Side-chain swaps in a minibinder against a histidine kinase

The target is a histidine kinase, possibly one domain of it: MNAATLEEATEIGGVITDPQPVDFHRLGLAGCIDRLTAPLRRQGACVHWETPHHGLEISASCATLLYKSAQIALSNTFKHAHATDVTVRLSPVFHGIRLTVADNGTGFGSQSGNPSGQGEALGPANADGGRPGLGIISAAVQEAGGTVAIDSDPGSGTAVTITIPLD

The starting binder has 65 residues: SEWLFFQIVREGDYRVFIFYAQKDGVREYYVHYGDVEEGRLSEPREISRREFERVRRRLERLARR

A model of the two together, with the target as the first chain:
Amino acid sequence: MNAATLEEATEIGGVITDPQPVDFHRLGLAGCIDRLTAPLRRQGACVHWETPHHGLEISASCATLLYKSAQIALSNTFKHAHATDVTVRLSPVFHGIRLTVADNGTGFGSQSGNPSGQGEALGPANADGGRPGLGIISAAVQEAGGTVAIDSDPGSGTAVTITIPLD
Amino acid sequence: SEWLFFQIVREGDYRVFIFYAQKDGVREYYVHYGDVEEGRLSEPREISRREFERVRRRLERLARR
Repeated sequence: MNAATLEEATEIGGVITDPQPVDFHRLGLAGCIDRLTAPLRRQGACVHWETPHHGLEISASCATLLYKSAQIALSNTFKHAHATDVTVRLSPVFHGIRLTVADNGTGFGSQSGNPSGQGEALGPANADGGRPGLGIISAAVQEAGGTVAIDSDPGSGTAVTITIPLD
Repeated sequence: SEWLFFQIVREGDYRVFIFYAQKDGVREYYVHYGDVEEGRLSEPREISRREFERVRRRLERLARR
């Protein structure tokens, strides 16, 4: 009856949302994150998965944090990057799990008219290439003992990397 | 507590995803596929533990390279 409960994610106000609560029990972490990519695919972006060679056991709370981190990162790509390619990578690391969301879009600073390239020429009104949302992710990840790294160069896209320790 | 396992390996023109979820001592095992060209995942299909282990071993062999 409610095949609509499996509808792909949509975008509201620059935020990619999933109409269903997160359900790792029936969709898995990858399935839940994949649903978040639907608005990007509708824009014509290619979404690539890069995966480790072996599986990894994680807690539901870790999966939830990774999912919410992916949601914020993918929303920022949708809203700001104008990317043609987006990569989602889940991989084990020493004592942890890592999620990377990378795009080949505009990156920070270059599209705001900074001719020097490497500068922080972003004005406050247009510097929100996801920084408010990424601040929220960073706080939550740090509360879990992890790290957030953002690698963004003008014209070279943005990569958000979240690492969460396995307890 | 709840535990999730996942494994994502490319096999030919498909990415293969397997996972299980454990809640209250009960495990359910799943597989689904993503088409490399379309970038979409199929609905997960529930499978037996025996089938899950067979798929997992096959994927681990493929993933070694």

The binder's first strand pairs with the target strand carrying Leu56 and Ile58. Its second strand covers target residues from His25 to Ala30, along with Trp49, and a binder loop lies near target Asp34 and Arg41. Every verdict on binding is computed from a predicted structure, with nothing measured. Each mutant is made from the best design so far and compared with it, and residues are the binder's unless marked as the target's.

Is Glu38→Gln predicted to improve binding, or is it a liability?

Result: Neither; it is neutral and is not kept. Loop residue Glu38 only grazes target Arg41. Gln38 gains a hydrogen bond to it, but through the backbone, which needs no particular side chain.

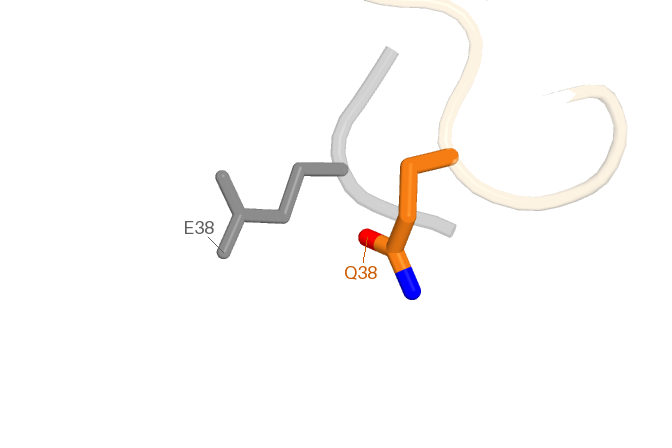
Glu38→Gln, with the old side chain gray and the new one orange; target residues, blue in other close-ups, are too distant to be drawn. Throughout, dashed lines are the polar contacts of just the one model drawn; only those that persist from model to model count as bonds in the text.

Weaker or stronger in prediction: the binder with Trp3→Asn?

Result: Neither, so Trp3 stays. On the first strand, tryptophan lies against target Glu57 and Ile58, while asparagine touches only the glutamate. The large ring appears dispensable.

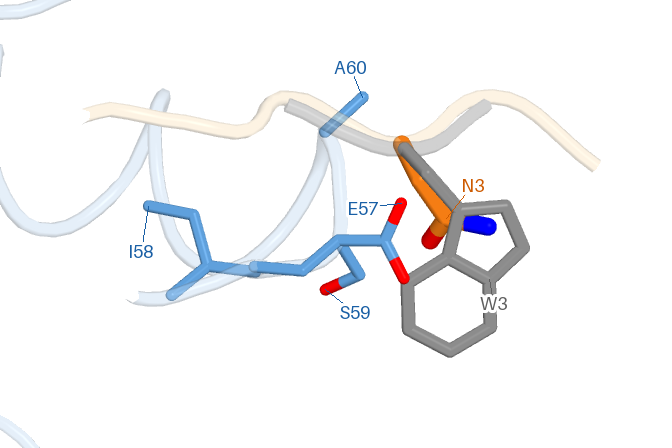
Trp3→Asn beside target Glu57, Ile58, Ser59 and Ala60.

Would Phe5→Thr be worth keeping?

Result: No, predicted binding declines. Phe5 covers target Gly55, Leu56 and Glu57, and with threonine the binder cannot be placed reliably. Threonine suits strands but probably offers too little surface to replace the ring.

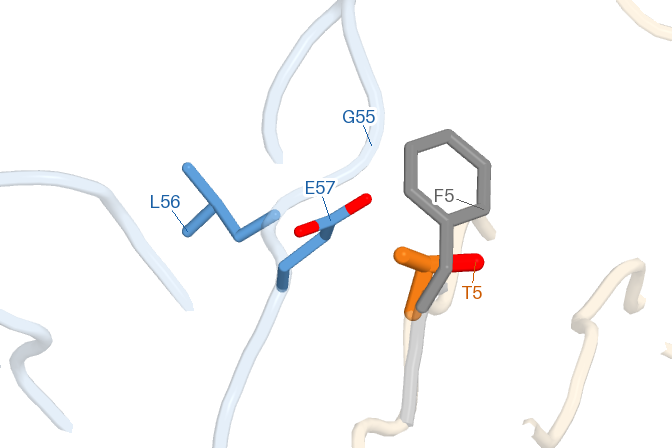
Phe5→Thr beside target Gly55, Leu56 and Glu57.

Which word fits the modelled binding of the Ile8→His mutant: stronger or weaker?

Result: Neither; it is about equal, and Ile8 stays. This first-strand isoleucine touches target Trp49 and Thr51, with a backbone hydrogen bond to the latter. Histidine loses the bond and rests against target Thr51 and Leu90, apparently an even trade.

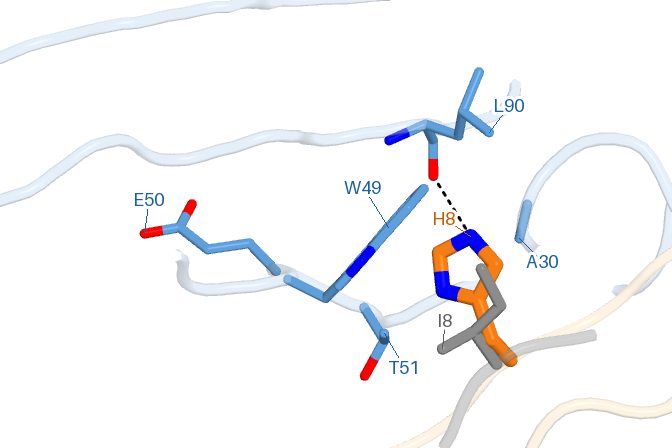
Ile8→His near target Trp49, Thr51 and Leu90.

Is Ile8→Ser favourable or unfavourable for predicted binding?

Result: Strongly favourable, and it is carried forward. Serine gives up isoleucine's packing against target Trp49 and Thr51 and hydrogen-bonds to that threonine through its hydroxyl. Meanwhile, Leu41 gains contact with target Ala30 and Trp49. A small polar residue may both suit the threonine and let the nearby loop settle.

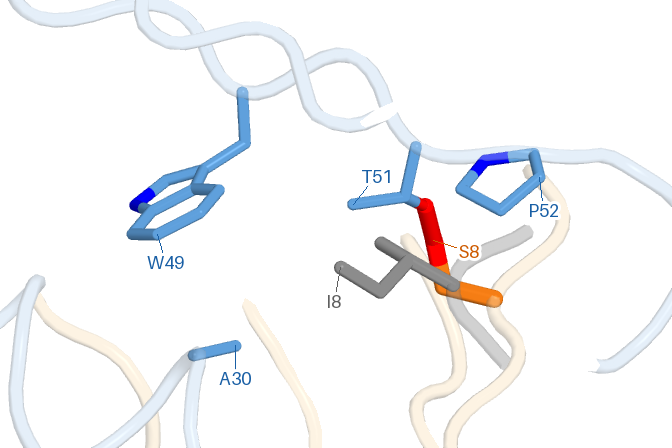
Ile8→Ser near target Ala30, Trp49, Thr51 and Pro52.

Is the Ala21→His mutant an improvement over the best design so far?

Result: No, its computed binding is on par, and Ala21 stays. Both residues touch target His25 from the second strand, so the larger side chain finds no new partner.

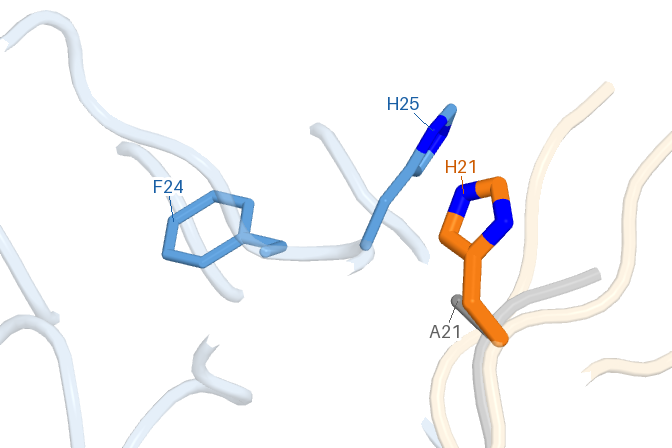
Ala21→His beside target Phe24 and His25.

Do Phe19→Tyr, Gly39→Asn and Arg40→Ser together improve binding, or are they a liability?

Result: They are a predicted liability and are dropped. Phe19 lies over target Arg26, Leu27 and Gly28; tyrosine hydrogen-bonds to their backbone but stops packing against the arginine. In the loop, Gly39 hardly meets the target, whereas Asn39 touches target Val47 and makes a backbone bond to target Arg41. Ser40 loses Arg40's packing against that arginine. The new bonds do not explain the decline, and no single swap can be blamed.

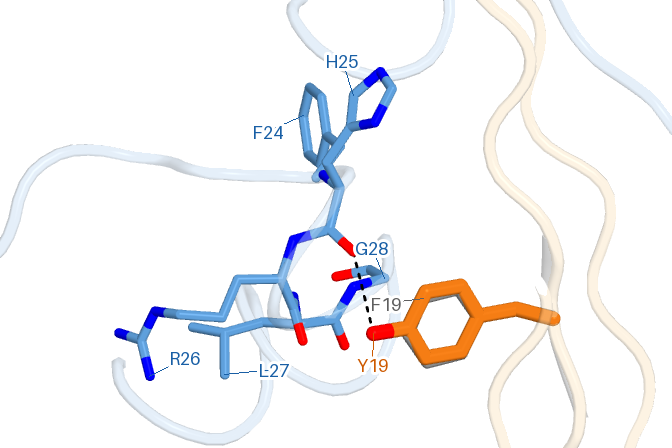
Phe19→Tyr near target Arg26, Leu27 and Gly28.

Weaker or stronger: the binder with Arg15→Pro?

Result: Much weaker in prediction, so Arg15 stays. Arginine only brushes target Trp49 and Thr51, and proline makes no lasting contact, a small change for such a drop. Proline lacks a backbone NH and probably distorts the second strand.

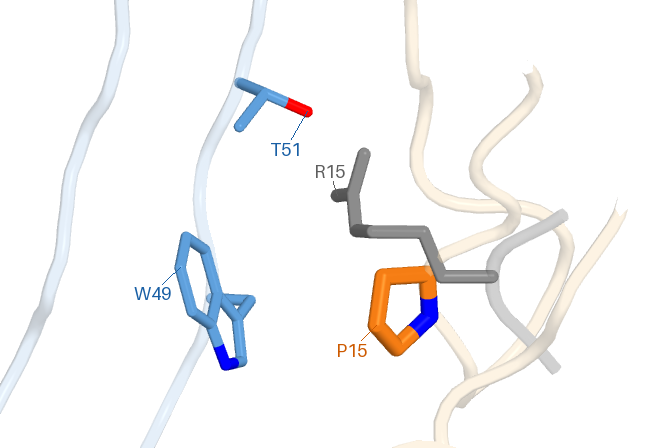
Arg15→Pro near target Trp49 and Thr51.

If Ala63→Met were adopted, would it be worth keeping?

Result: Not especially; expected binding barely changes, and Ala63 stays. From the binder's helix, alanine touches target His53. Methionine also reaches target His54, with no evident benefit.

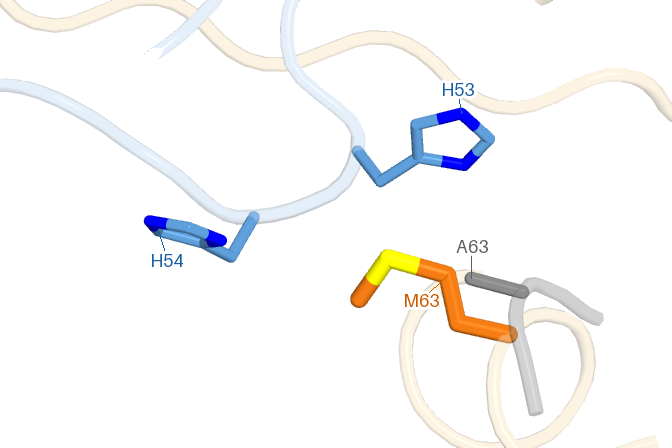
Ala63→Met beside target His53 and His54.

Which describes the predicted binding of the Ala21→Tyr mutant: stronger or weaker?

Result: Much stronger, and Tyr21 joins Ser8 in the best design so far. Alanine touches only target His25, while tyrosine also meets target Phe24, and Leu4 gains contact with target Gly28 and Leu29. Reaching the phenylalanine ring may be what matters, since histidine here neither reaches it nor helps.

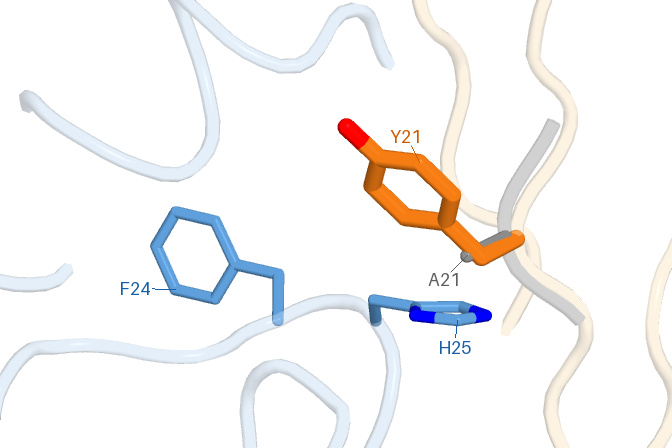
Ala21→Tyr beside target Phe24 and His25.

Are Glu2→Phe, Arg40→Ile and Leu41→Tyr together favourable or unfavourable for binding?

Result: Highly unfavourable in prediction, and they are dropped. Beforehand, Glu2 pairs its backbone with target Ala60, Arg40 forms salt bridges with target Glu8 and Asp34, and Leu41 nestles against target Ala30, Asp34 and Trp49. The mutant has no dependable bound arrangement. Lost charge pairing or crowding at position 41 could be responsible, but the swaps are not separated.

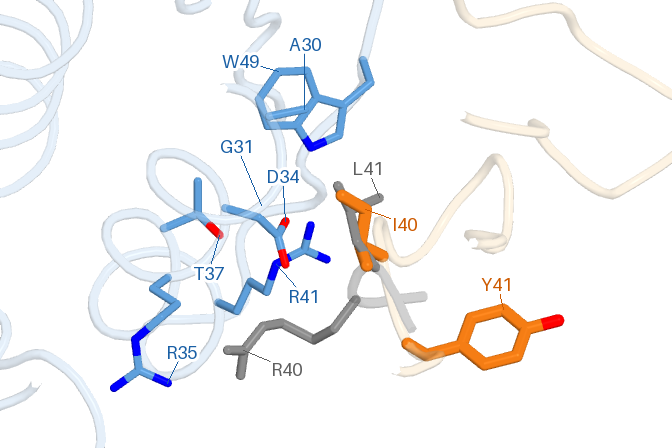
Arg40→Ile and Leu41→Tyr, laid onto the earlier design's pose, near target Ala30, Asp34, Arg41 and Trp49.

Does the Trp3→Arg mutant improve on the best design so far?

Result: No, modelled binding is on par, and the mutant is set aside. Tryptophan lies along target Glu57, Ile58 and Ser59. Arginine keeps the first two and forms a salt bridge with the glutamate, perhaps worth little because water competes for both charges.

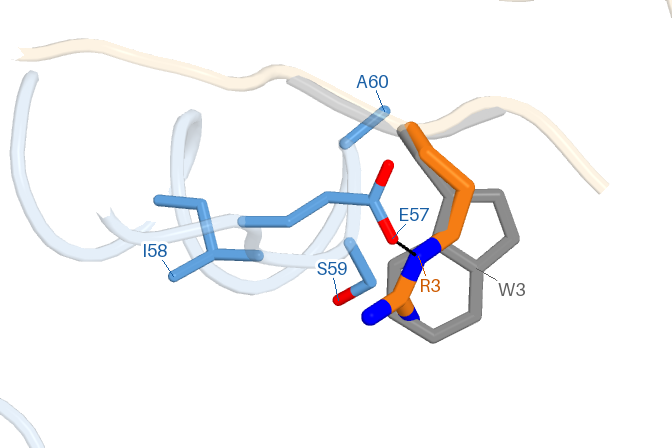
Trp3→Arg beside target Glu57, Ile58, Ser59 and Ala60.

Does Tyr30→Ile help predicted binding, or is it a liability?

Result: It is a large liability, so Tyr30 stays. Either residue only skims target His25 and Arg26 from the third strand. However, Leu4 loses target Leu29, and Leu41 loses target Trp49 and its backbone bond to target Asp34. Tyrosine may act indirectly, by supporting the binder's shape.

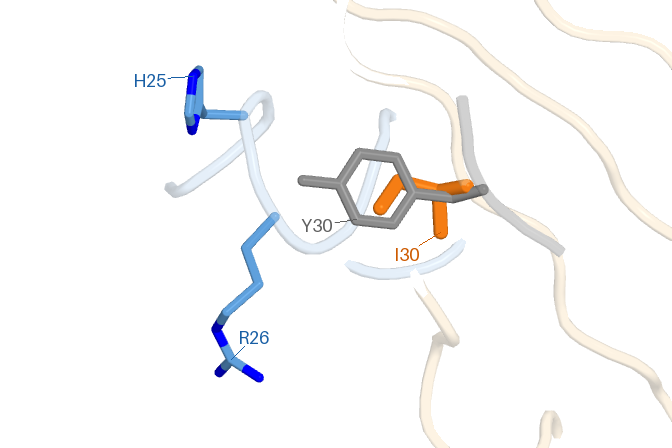
Tyr30→Ile near target His25 and Arg26.

Is the binder with Leu4→Phe expected to be weaker or stronger?

Result: Much weaker, so Leu4 stays. Backbone pairing with target Ile58 survives, but the side chain moves from target Gly28 and Leu29 to target Phe24 and Ala60. Tyr21 loses target Phe24, and Ser8 loses its backbone bond to target Pro52. The ring seems too bulky, displacing useful contacts.

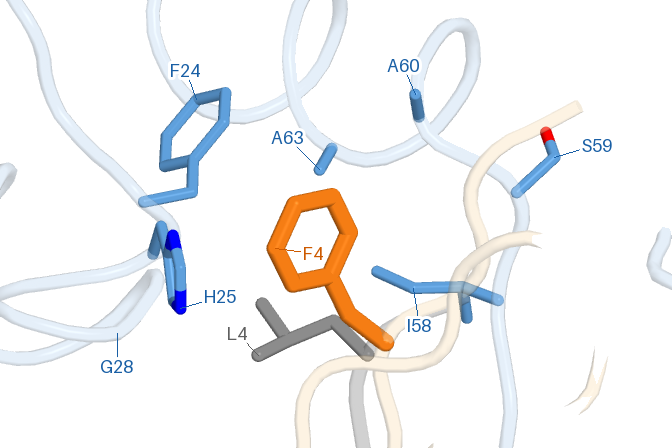
Leu4→Phe among target Phe24, Gly28, Ile58 and Ala60.

Would Leu41→Ser be worth adopting?

Result: No, computed binding falls sharply. Leucine fits against target Ala30, Asp34 and Trp49, with a backbone bond to the aspartate, which serine scarcely reaches. This patch probably needs a nonpolar side chain long enough to cover it.

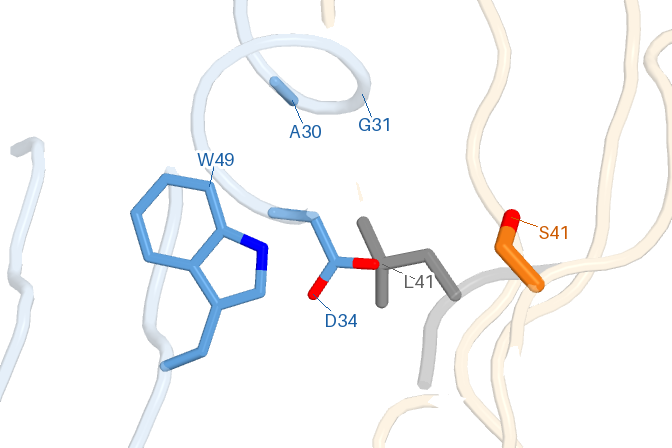
Leu41→Ser near target Ala30, Gly31, Asp34 and Trp49.

Which word fits the mutant with Trp3→Arg, Glu28→Asp and Glu38→Thr: stronger or weaker?

Result: Stronger in prediction, and all three swaps are carried forward. Arg3 keeps tryptophan's contacts and adds a salt bridge to target Glu57. Asp28, like Glu28, hydrogen-bonds to target His25. Position 38 leaves target Arg41 and Cys46 to pair its backbone with target Val47, and Gly39 gains backbone bonds to target Val47 and Trp49. Since Trp3→Arg alone is neutral, the new loop pairing is a plausible cause, though no swap can be credited individually.

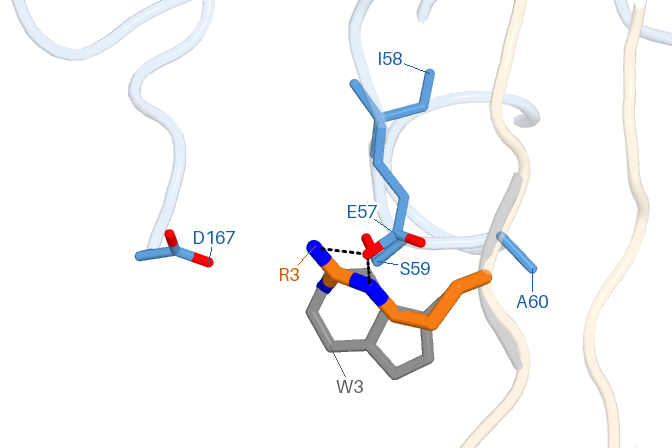
Trp3→Arg near target Glu57, Ile58, Ser59 and Asp167.

Is Glu2→Asp favourable or unfavourable for binding?

Result: Neither; it is predicted to be neutral, and Glu2 stays. Both bond backbone to backbone with target Ala60, so side-chain length seems to matter little.

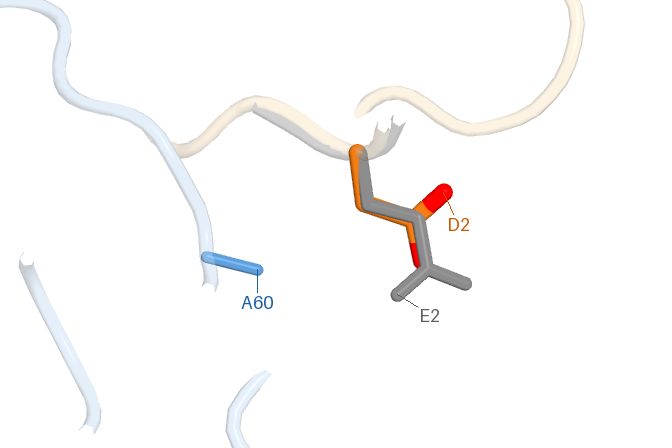
Glu2→Asp beside target Ala60.

Is the mutant with Phe6→Tyr, Ser8→Phe and Glu60→Arg an improvement over the best design so far?

Result: No, it is a large step backward in predicted binding and is dropped. Phe6 sits in a nonpolar pocket of target Leu29, Pro52, Ile58, Leu90 and Ile97. Tyrosine instead lies against target Gly28 and Leu29, bonding to the latter's backbone. Phe8 replaces serine's hydrogen bonds to target Thr51 and Pro52 with packing, and Arg60 loses the bond that Glu60 makes from the helix to target His54. Any of these changes could contribute.

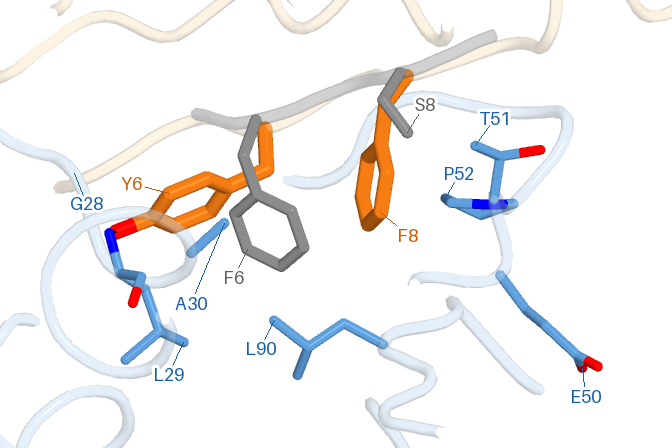
Phe6→Tyr and Ser8→Phe near target Gly28, Leu29, Thr51, Pro52 and Leu90.

Does Thr38→Tyr improve modelled binding, or is it a liability?

Result: It is a liability, so Thr38 stays. With tyrosine, the backbone at positions 38 and 39 lets go of target Val47 and Trp49 and bonds to target Arg41 instead. This suggests that threonine, which favours extended backbones, helps hold the loop along the target strand.

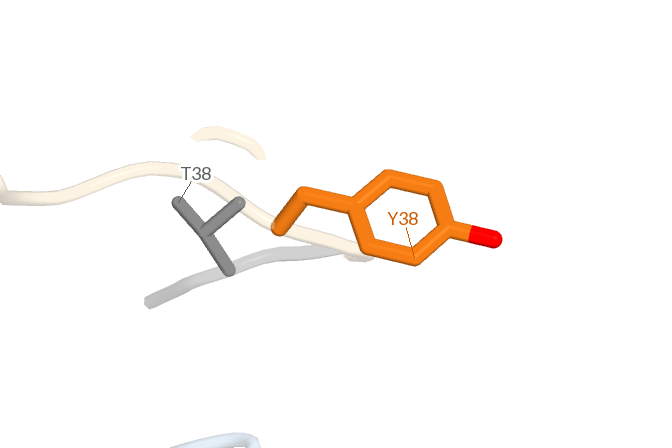
Thr38→Tyr, with no target residue close enough to be drawn.

The best design overall carries Trp3→Arg, Ile8→Ser, Ala21→Tyr, Glu28→Asp and Glu38→Thr. Its interface is modelled with confidence, and it is predicted to bind far better than the start.

Its sequence: SERLFFQSVREGDYRVFIFYYQKDGVRDYYVHYGDVETGRLSEPREISRREFERVRRRLERLARR

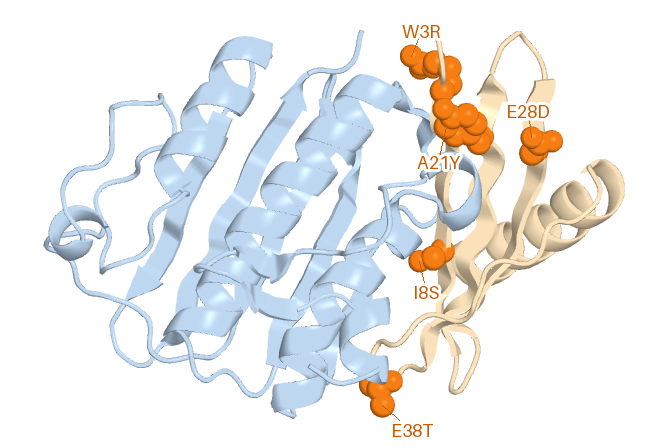
The final complex, with the target pale blue, the binder pale orange and side chains that differ from the start as orange spheres.

The predictions favour a first strand that pairs with target Leu56 and Ile58 and carries well-fitted nonpolar side chains: leucine at 4, phenylalanine at 5 and probably phenylalanine at 6, in the pocket by target Leu90 and Ile97. They favour a small hydrogen-bonding serine at 8 beside target Thr51, and a tyrosine at 21 that reaches target Phe24. In the loop, they prefer leucine at 41 against target Ala30 and Trp49, and threonine at 38 with its backbone paired to target Val47. Binder positions 2, 3 and 63 tolerate the single swaps tried.

The same predictions argue against a ring at 4 or 38, small polar residues at 5 or 41, proline at 15 and isoleucine in place of Tyr30. The last two positions make little direct contact when swapped, a reminder that a residue may matter for the shape it gives the binder.